Target, a Flavobacteriales plasmid stabilization system protein: MASDTFRVGKRAEKNLSKILDYYTDIDEKLANRFFQEIDKCFEYIKDYPYMFTKRYREIRVCFTKVFPYGIYYVIKVTPKRKTTTITVINILHTSRKVKYKE

Starting antibody Fv, heavy and light variable domains: VH: EVQLVESGGGVVQPGRSLRLSCAASGFTLDDYNMHWVRQAPGKGPEWVAVIFADSSDTHSADSVKGRFTISRDNSFNTLYLQMNSLGPEDTAVYYCARGRPQDGPGPFNNGFDFWGQGTLVTVSS VL: QSVLTQPPSVSGAPGQRVTISCTGSSSNIGEGNDVHWYQQLPGRAPKLLIFDNGERPSGVPDRFSGSKSGTSASLAITGLQTEDEAYYYCQSAESNPVDQVFGGGTKVTVL

A model of the two together, with the target as the first chain:
Amino acid sequence: MASDTFRVGKRAEKNLSKILDYYTDIDEKLANRFFQEIDKCFEYIKDYPYMFTKRYREIRVCFTKVFPYGIYYVIKVTPKRKTTTITVINILHTSRKVKYKE
Amino acid sequence: EVQLVESGGGVVQPGRSLRLSCAASGFTLDDYNMHWVRQAPGKGPEWVAVIFADSSDTHSADSVKGRFTISRDNSFNTLYLQMNSLGPEDTAVYYCARGRPQDGPGPFNNGFDFWGQGTLVTVSS
Amino acid sequence: QSVLTQPPSVSGAPGQRVTISCTGSSSNIGEGNDVHWYQQLPGRAPKLLIFDNGERPSGVPDRFSGSKSGTSASLAITGLQTEDEAYYYCQSAESNPVDQVFGGGTKVTVL
């Protein structure tokens, strides 16, 4: 089953907003296509949270297909209730991703 | 050097069970999404099941759902496929395959960068 | 029936170019899912030949190339050599991206 809760953290929301503004200033159609890819990645993460492997500690990444971005998220399982919370903690350009394999 | 070696295949009667093993060396199984893929004689490959890295989360093809179970033993770096209620349509060479690491766009459709030699399962009355 | 459609066979003389098509649908390749290609020599396991539509793993000669457009993909072999005689399979994912799908295979014959 998919997770009980999916949320987007404040840093990820802020970065997503900035990226959307950037693409909107170029071309509204480009911004729409970017958002569609983000939304598709969110669907994948909701349906199959473990499908993407860990990159650093407990952080997993879903990459967009055409646009050069990674969606960074963590999974928290509460043992007593067996509930799962998925938090998107950041959305970063792939050339600016955290160096966790130096 | 990465190696995957399958074993446990053989000839079985319909309705019986088999457990396949895939011994991995040169890498840690738990770091990769690991798959079983089968190939019936004269046909293209057919994906069977996956176990996701760093978890016990699994997914199987509809054709084997409820009958086949993929699992992993990290102590022995070994992948398993438990096959129950076998029928003639399950006759195939069974390969374990390593999901290529994610290094770019796409959620998990990264291809299979290493395959074992395969083990033959024949279901015959 | 295979989810992805490939011609059963193609042939060419040494040195020639051959192409292998891989036709999917809106529910797989058309979703924007990548296409990967495998070479399978007789009696052997498949070997990754092309990944992410057109990328070559280390050790694969540059005479092998791939591309994707719309709901279809293509593998090209230039400078065809005797050792290229094999079966070739394409692979992608369905709209449910956990579900992997393959083509039925194409036999390449070197004349």
């Amino acid at each position: 089953m998919a997770s009980d809760t999916f949320r987007v953290g404040k840093r990820a929301e802020k970065n997503l907003s900035k990226i959307l503004d950037y693409y909107t200033d170029i071309d509204e159609k480009l911004a729409n296509r970017f958002f569609q890819e983000i939304d598709k990645c969110f669907e994948y993460i909701k349906d199959y949270p473990y499908m993407f492997t860990k990159r650093y500690r407990e952080i997993r990444v879903c990459f967009t297909k055409v646009f050069p971005y990674g969606i960074y998220y963590v999974i928290k399982v509460t043992p007593k209730r067996k509930t799962t919370t998925i938090t998107v903690i950041n959305i970063l350009h792939t050339s600016r991703k955290v160096k966790y394999k130096e | 050097e990465v190696q995957l070696v399958e074993s446990g295949g053989g000839v079985v009667q319909p309705g019986r069970s088999l457990r396949l093993s895939c011994a991995a060396s040169g890498f840690t199984l738990d770091d990769y999404n690991m798959h079983w893929v089968r190939q019936a004689p004269g046909k293209g490959p057919e994906w069977v099941a996956v176990i996701f890295a760093d978890s016990s989360d699994t997914h199987s093809a509809d054709s084997v759902k409820g009958r086949f179970t993929i699992s992993r033993d990290n102590s022995f770096n070994t992948l398993y496929l438990q096959m129950n209620s076998l029928g003639p349509e399950d006759t195939a060479v069974y390969y374990c395959a390593r999901g290529r690491p994610q290094d770019g766009p796409g959620p998990f459709n990264n291809g299979f960068d290493f395959w074992g030699q395969g083990t033959l399962v024949t279901v015959s009355s | 029936q295979s989810v992805l459609t490939q011609p059963p066979s193609v042939s060419g003389a040494p040195g020639q170019r051959v192409t292998i098509s891989c036709t999917g649908s809106s529910s797989n390749i058309g979703e924007g899912n990548d296409v990967h290609w495998y070479q399978q020599l007789p009696g052997r396991a498949p070997k990754l030949l092309i990944f992410d539509n057109g990328e070559r793993p280390s050790g694969v000669p540059d005479r092998f190339s791939g591309s994707k457009s719309g709901t279809s993909a293509s593998l090209a072999i230039t400078g065809l050599q005797t050792e290229d005689e094999a079966y070739y399979y394409c692979q992608s994912a369905e709209s449910n991206p956990v579900d992997q799908v393959f083509g039925g295979g194409t036999k390449v014959t070197v004349l």

The site spans the target's helical Tyr44, loop residues Tyr48 to Arg55, strand residue Phe63 and nearby Lys65. Binder residues are marked heavy or light and numbered sequentially along each chain; unmarked residues are the target's. All structures and changes in binding here are predictions, not measurements. The starting antibody is the first working design.

## Candidate 1

What happens with glutamate in place of heavy Ser55, aspartate in place of heavy Gly104, arginine in place of heavy Gly106 and serine in place of light Gly32?

Result: The candidate is far inferior by the score, and no reliable pose emerges. Heavy Ser55 originally rests on Tyr50 and both heavy glycines graze Phe63, so larger, charged side chains may crowd the site.

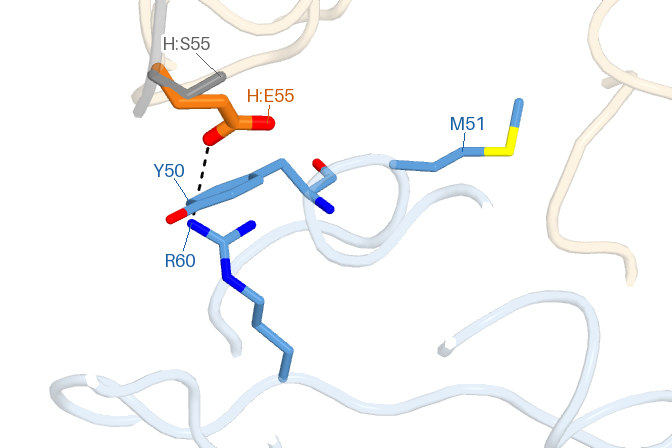
Glutamate in place of heavy Ser55 near Tyr50, Met51 and Arg60, with old side chain gray, new orange and target blue. Each close-up shows one of several predicted models, with close polar atoms joined by dashes; the description keeps to bonds found in a majority of the models.

## Candidate 2

What about tyrosines in place of heavy Pro107, Phe108 and Asn110, with alanine in place of light Glu31?

Result: Superior by the score, this becomes the working design. In CDR-H3, heavy Tyr107 adds Cys41 and Tyr44 to proline's Lys65 contact, while heavy Tyr108 shifts from Met51 to Tyr44 and Lys65. Broader aromatic packing may outweigh losing light Glu31's salt bridge to Lys40 and light Asn33's hydrogen bond to Lys65.

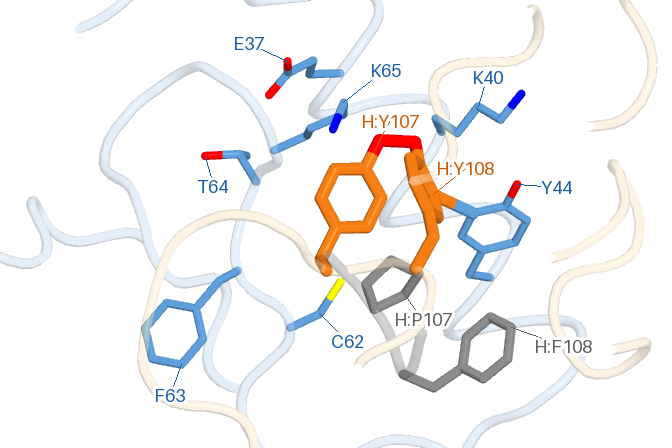
Tyrosines in place of heavy Pro107 and Phe108, near Tyr44 and Lys65.

## Candidate 3

How does the design fare with proline in place of heavy Asp54, alanine in place of heavy Ser55, leucine in place of light Asn53 and arginine in place of light Pro97?

Result: It is far inferior by the score, with an uncertain pose. The substitutions remove heavy Asp54's salt bridge partner for Lys54 and put charge where light Pro97 meets Tyr44 and Met51. Either could hurt.

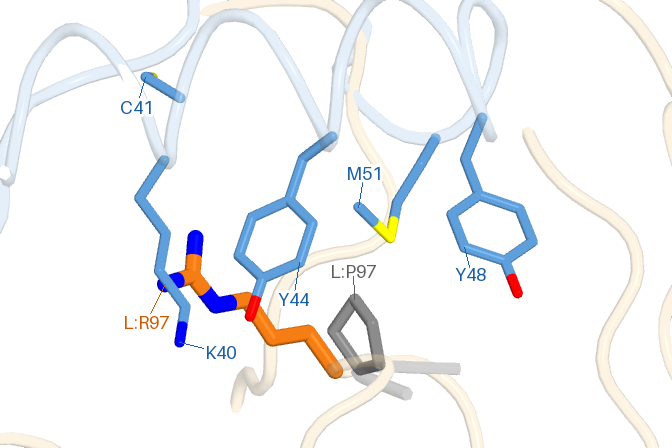
Arginine in place of light Pro97, overlaid on the earlier pose near Tyr44 and Met51.

## Candidate 4

What follows from aspartate in place of heavy Gly104 and serine in place of heavy Pro105?

Result: By the score, the pair is far inferior. The aspartate gains a salt bridge to Arg55, but serine loses proline's glancing contacts around Phe63, and heavy Gly106 loses its backbone hydrogen bond to Thr64. The new bridge alone appears insufficient.

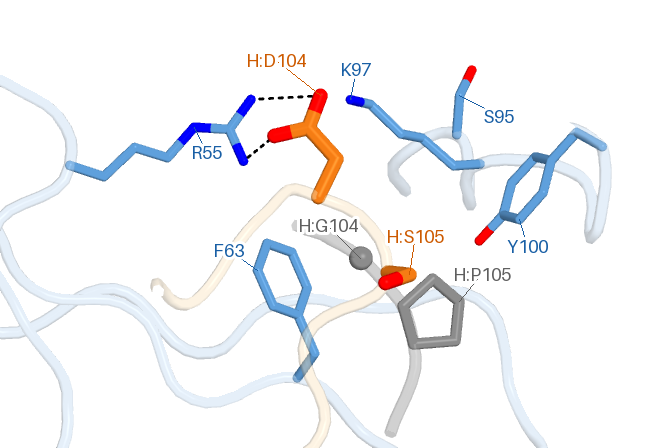
Aspartate and serine in place of heavy Gly104 and Pro105, near Arg55 and Phe63, with the old binder overlaid.

## Candidate 5

What about tyrosine in place of heavy Phe52, arginine in place of heavy Gly104, glutamate in place of light Asp34 and alanine in place of light Pro97?

Result: This set is far inferior by the score and cannot be placed reliably. An added hydroxyl may disturb heavy Phe52's fit against Tyr50 and Met51, or the arginine may repel Arg55.

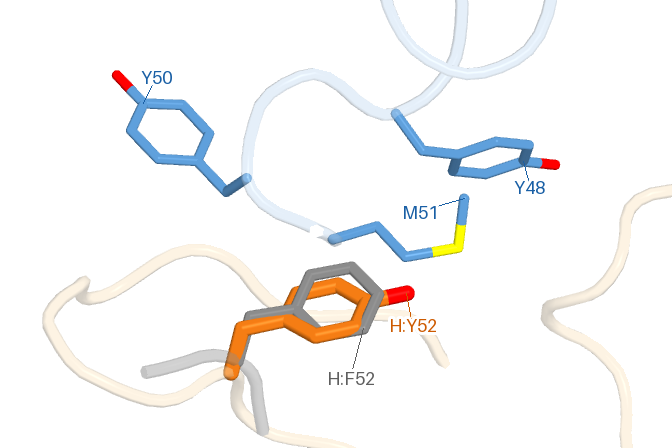
Tyrosine in place of heavy Phe52, near Tyr48, Tyr50 and Met51.

## Candidate 6

What comes of asparagine in place of heavy Ala53, glutamine in place of heavy Tyr108, isoleucine in place of light Ser95 and methionine in place of light Val98?

Result: The score rates it far inferior, and its pose is unresolved. Glutamine lacks the ring that lies against Tyr44 and Lys65, while methionine may fit Tyr48 less neatly than valine.

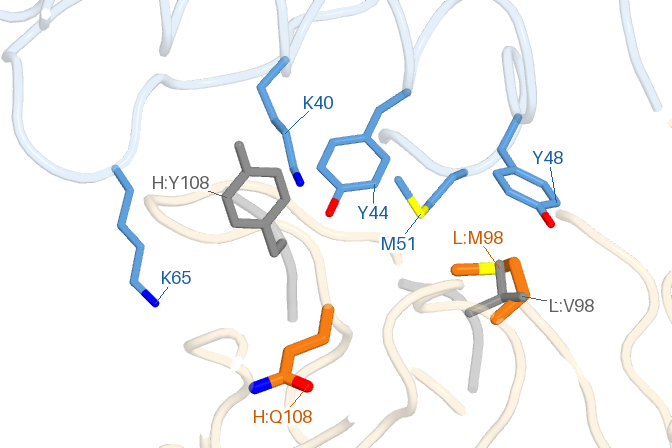
Glutamine in place of heavy Tyr108 and methionine in place of light Val98, near Tyr44, Tyr48 and Lys65.

## Candidate 7

What if glutamate goes in place of heavy Gly99, serine in place of heavy Asp103, aspartate in place of heavy Gly104 and serine in place of heavy Pro105?

Result: The candidate is superior by the score and becomes the working design. Heavy Asp104 pairs with Arg55 and leans on Phe63, heavy Ser103's backbone hydrogen-bonds to Arg55, and heavy Gln102 gains hydrogen bonds to the Met51 and Thr53 backbones.

Only heavy Glu99 and Ser103 distinguish this from candidate 4. The glutamate makes no lasting target contact; the serine may help by avoiding two adjacent negative charges.

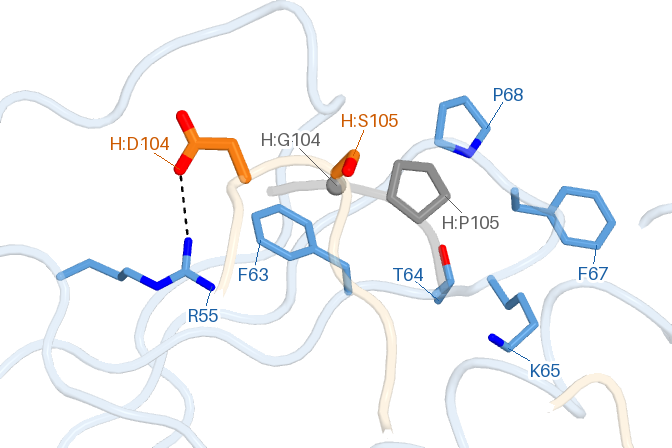
Aspartate and serine in place of heavy Gly104 and Pro105, near Arg55 and Phe63.

## Candidate 8

How about aspartate in place of heavy Asn33 and arginine in place of heavy Tyr108?

Result: Far inferior by the score, it yields no trustworthy pose. Aspartate lacks the amide donor that probably bonds heavy Asn33 to Met51's backbone. Arginine brings charge where tyrosine nestles among Cys41, Tyr44, Phe52, Cys62 and Lys65.

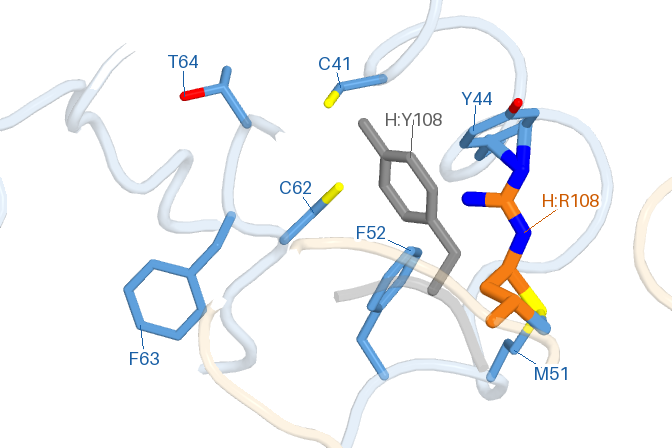
Arginine in place of heavy Tyr108, near Cys41, Tyr44, Phe52 and Cys62.

## Candidate 9

What happens with leucine in place of heavy Phe52, glutamate in place of heavy Asp54, threonine in place of heavy Gly106 and asparagine in place of light Pro97?

Result: The outcome is far inferior by the score, with no dependable pose. Two rings flanking Met51, heavy Phe52 and light Pro97, go at once, possibly weakening nonpolar packing.

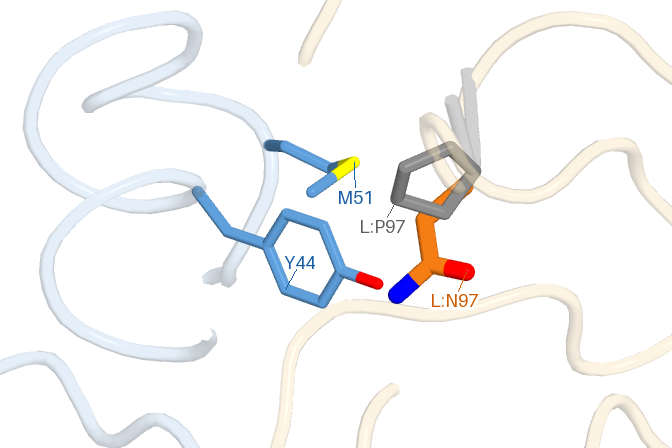
Asparagine in place of light Pro97, overlaid on the earlier pose near Tyr44 and Met51.

## Candidate 10

What about serine in place of heavy Asn33, methionine in place of heavy His59, glutamine in place of heavy Ser103 and glutamate in place of light Asp34?

Result: It is inferior by the score. The last three substitutions preserve their contacts with Tyr48, Arg55 and Lys65, respectively. Serine loses the hydrogen bond to Met51's backbone, perhaps because it is too short.

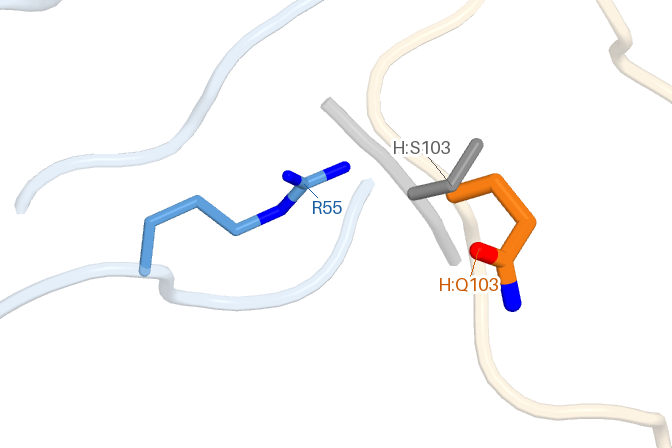
Glutamine in place of heavy Ser103, beside Arg55.

## Candidate 11

What follows from serine in place of heavy Asp57 and arginine in place of heavy Tyr107?

Result: By the score this is far superior, and it becomes the working design. Serine keeps the Tyr50 contact, arginine only brushes Lys65 where tyrosine pressed against it, and heavy Gly106's backbone gains a hydrogen bond to Lys65. These modest shifts do not readily explain so large a gain.

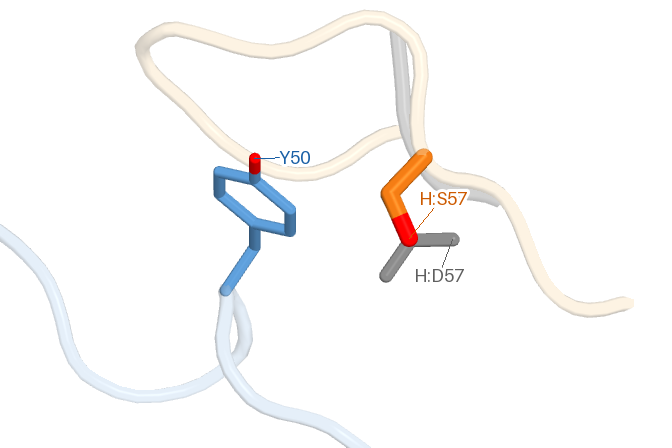
Serine in place of heavy Asp57, beside Tyr50.

## Candidate 12

How do isoleucine in place of heavy Gln102 and arginine in place of heavy Tyr108 fare?

Result: They are far inferior by the score. Isoleucine still touches Thr53 but cannot make glutamine's hydrogen bonds. Arginine loses tyrosine's Phe52 contact and hydrogen bond to Phe63's backbone, and probably repels nearby Lys65.

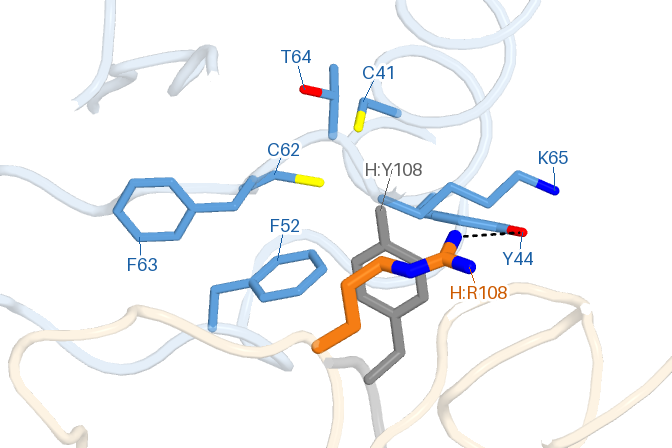
Arginine in place of heavy Tyr108, near Tyr44, Phe52, Phe63 and Lys65.

## Candidate 13

What about leucine in place of heavy Ser55, glutamate in place of heavy Asp104, leucine in place of light Pro97 and phenylalanine in place of light Val98?

Result: The score marks this far inferior, and no convincing pose forms. All four side chains grow, possibly crowding the Tyr44 to Met51 surface or misaligning the salt bridges heavy Asp104 now makes with Arg55 and Lys97.

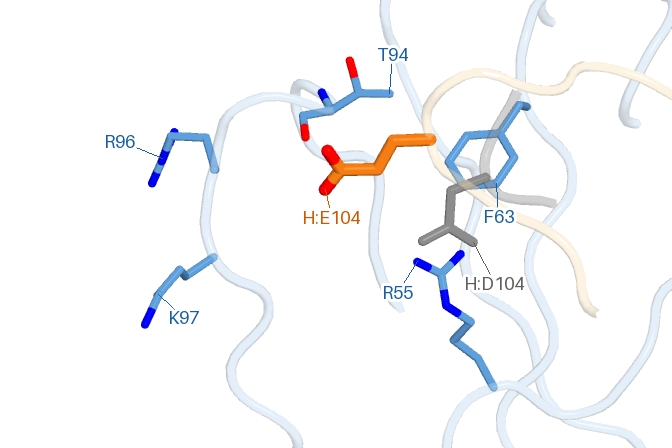
Glutamate in place of heavy Asp104, near Arg55, Phe63 and Lys97.

## Candidate 14

What comes of leucine in place of heavy Ser55 and glycine in place of heavy Asp104?

Result: This pair is far inferior by the score. Leucine loses the Tyr50 contact, and glycine trades both salt bridges for a backbone hydrogen bond to Arg55. Either loss could be responsible.

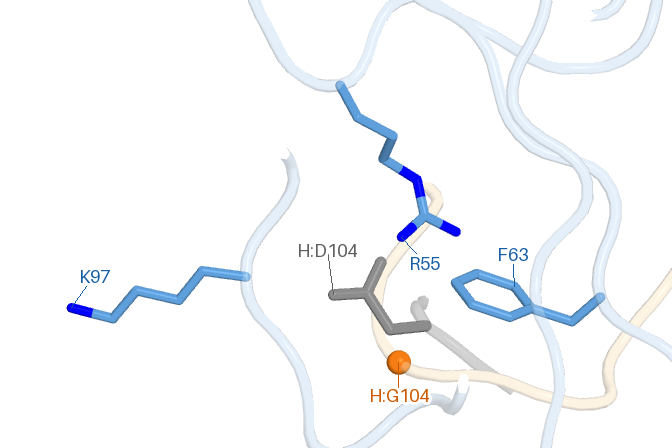
Glycine in place of heavy Asp104, near Arg55, Phe63 and Lys97.

## Candidate 15

What if leucine goes in place of heavy Gln102 and phenylalanine in place of light Asn96?

Result: The candidate is far inferior by the score. Leucine settles against Arg55 and phenylalanine against Tyr44, Asp47 and Tyr48, but hydrogen bonds to Met51, Thr53 and Tyr48 vanish. Nonpolar contact seems a poor exchange here.

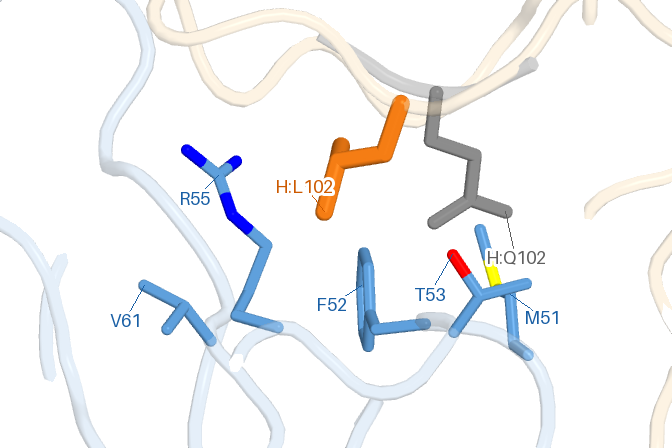
Leucine in place of heavy Gln102, near Met51, Thr53 and Arg55.

## Candidate 16

How about leucine in place of heavy Gly106 and aspartate in place of light Gly32?

Result: By the score, it is inferior. Leucine reaches Phe63 and aspartate touches Lys65, but both backbone hydrogen bonds to Lys65 disappear. Glycine may allow a closer approach.

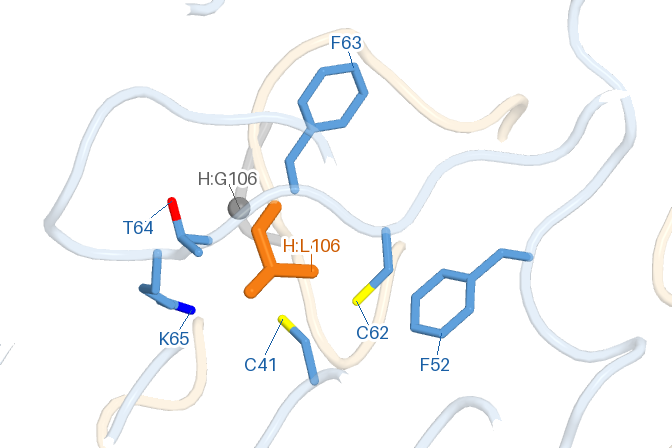
Leucine in place of heavy Gly106, near Phe63 and Lys65.

## Candidate 17

What happens with glutamate in place of heavy Asn33, glutamine in place of heavy Ser103, leucine in place of heavy Arg107 and threonine in place of light Val98?

Result: It is far inferior by the score, with an unreliable pose. Glutamate may be unable to keep the hydrogen bond to Met51's backbone, and threonine adds polarity against Tyr48 and Met51.

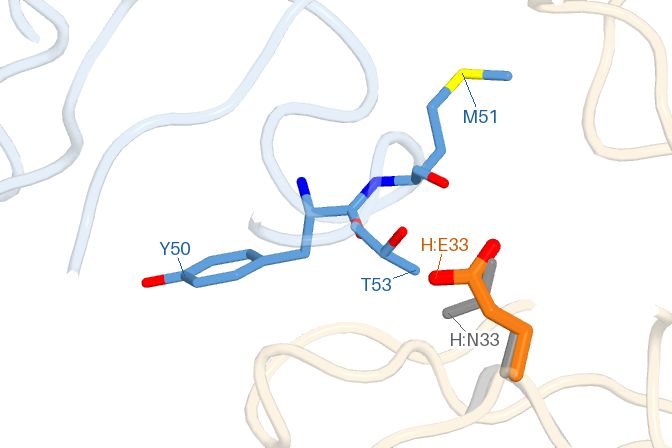
Glutamate in place of heavy Asn33, overlaid on the earlier pose near Met51 and Thr53.

## The final design

Candidate 11, carrying the substitutions of candidates 2 and 7 as well, is best overall. It is far superior to the start by the score, with a confidently predicted interface.

Final sequence: VH: EVQLVESGGGVVQPGRSLRLSCAASGFTLDDYNMHWVRQAPGKGPEWVAVIFADSSSTHSADSVKGRFTISRDNSFNTLYLQMNSLGPEDTAVYYCARERPQSDSGRYNYGFDFWGQGTLVTVSS VL: QSVLTQPPSVSGAPGQRVTISCTGSSSNIGAGNDVHWYQQLPGRAPKLLIFDNGERPSGVPDRFSGSKSGTSASLAITGLQTEDEAYYYCQSAESNPVDQVFGGGTKVTVL

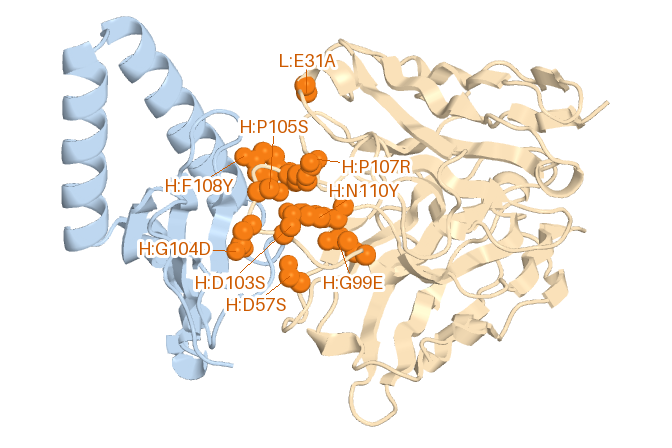
The final complex, target pale blue and binder pale orange, with changed side chains as orange spheres.

## What this target wants

Because substitutions come in groups, individual preferences are inferences. The predictions favor an aromatic at heavy 108 against Tyr44, Phe52 and Lys65, and aspartate at heavy 104, alongside heavy Glu99 and Ser103, facing Arg55 and Lys97. They favor amides at heavy 33 and 102 for the backbone around Met51 and Thr53, and at light 96 for Tyr48. Heavy Phe52, light Pro97 and light Val98 cover the Tyr44 to Met51 surface, with serines at heavy 55 and 57 beside Tyr50. Glycines at heavy 106 and light 32 offer their backbones to Lys65.

The predictions argue against arginine at heavy 108, bulk at the small positions, and trading hydrogen-bonding amides for nonpolar side chains.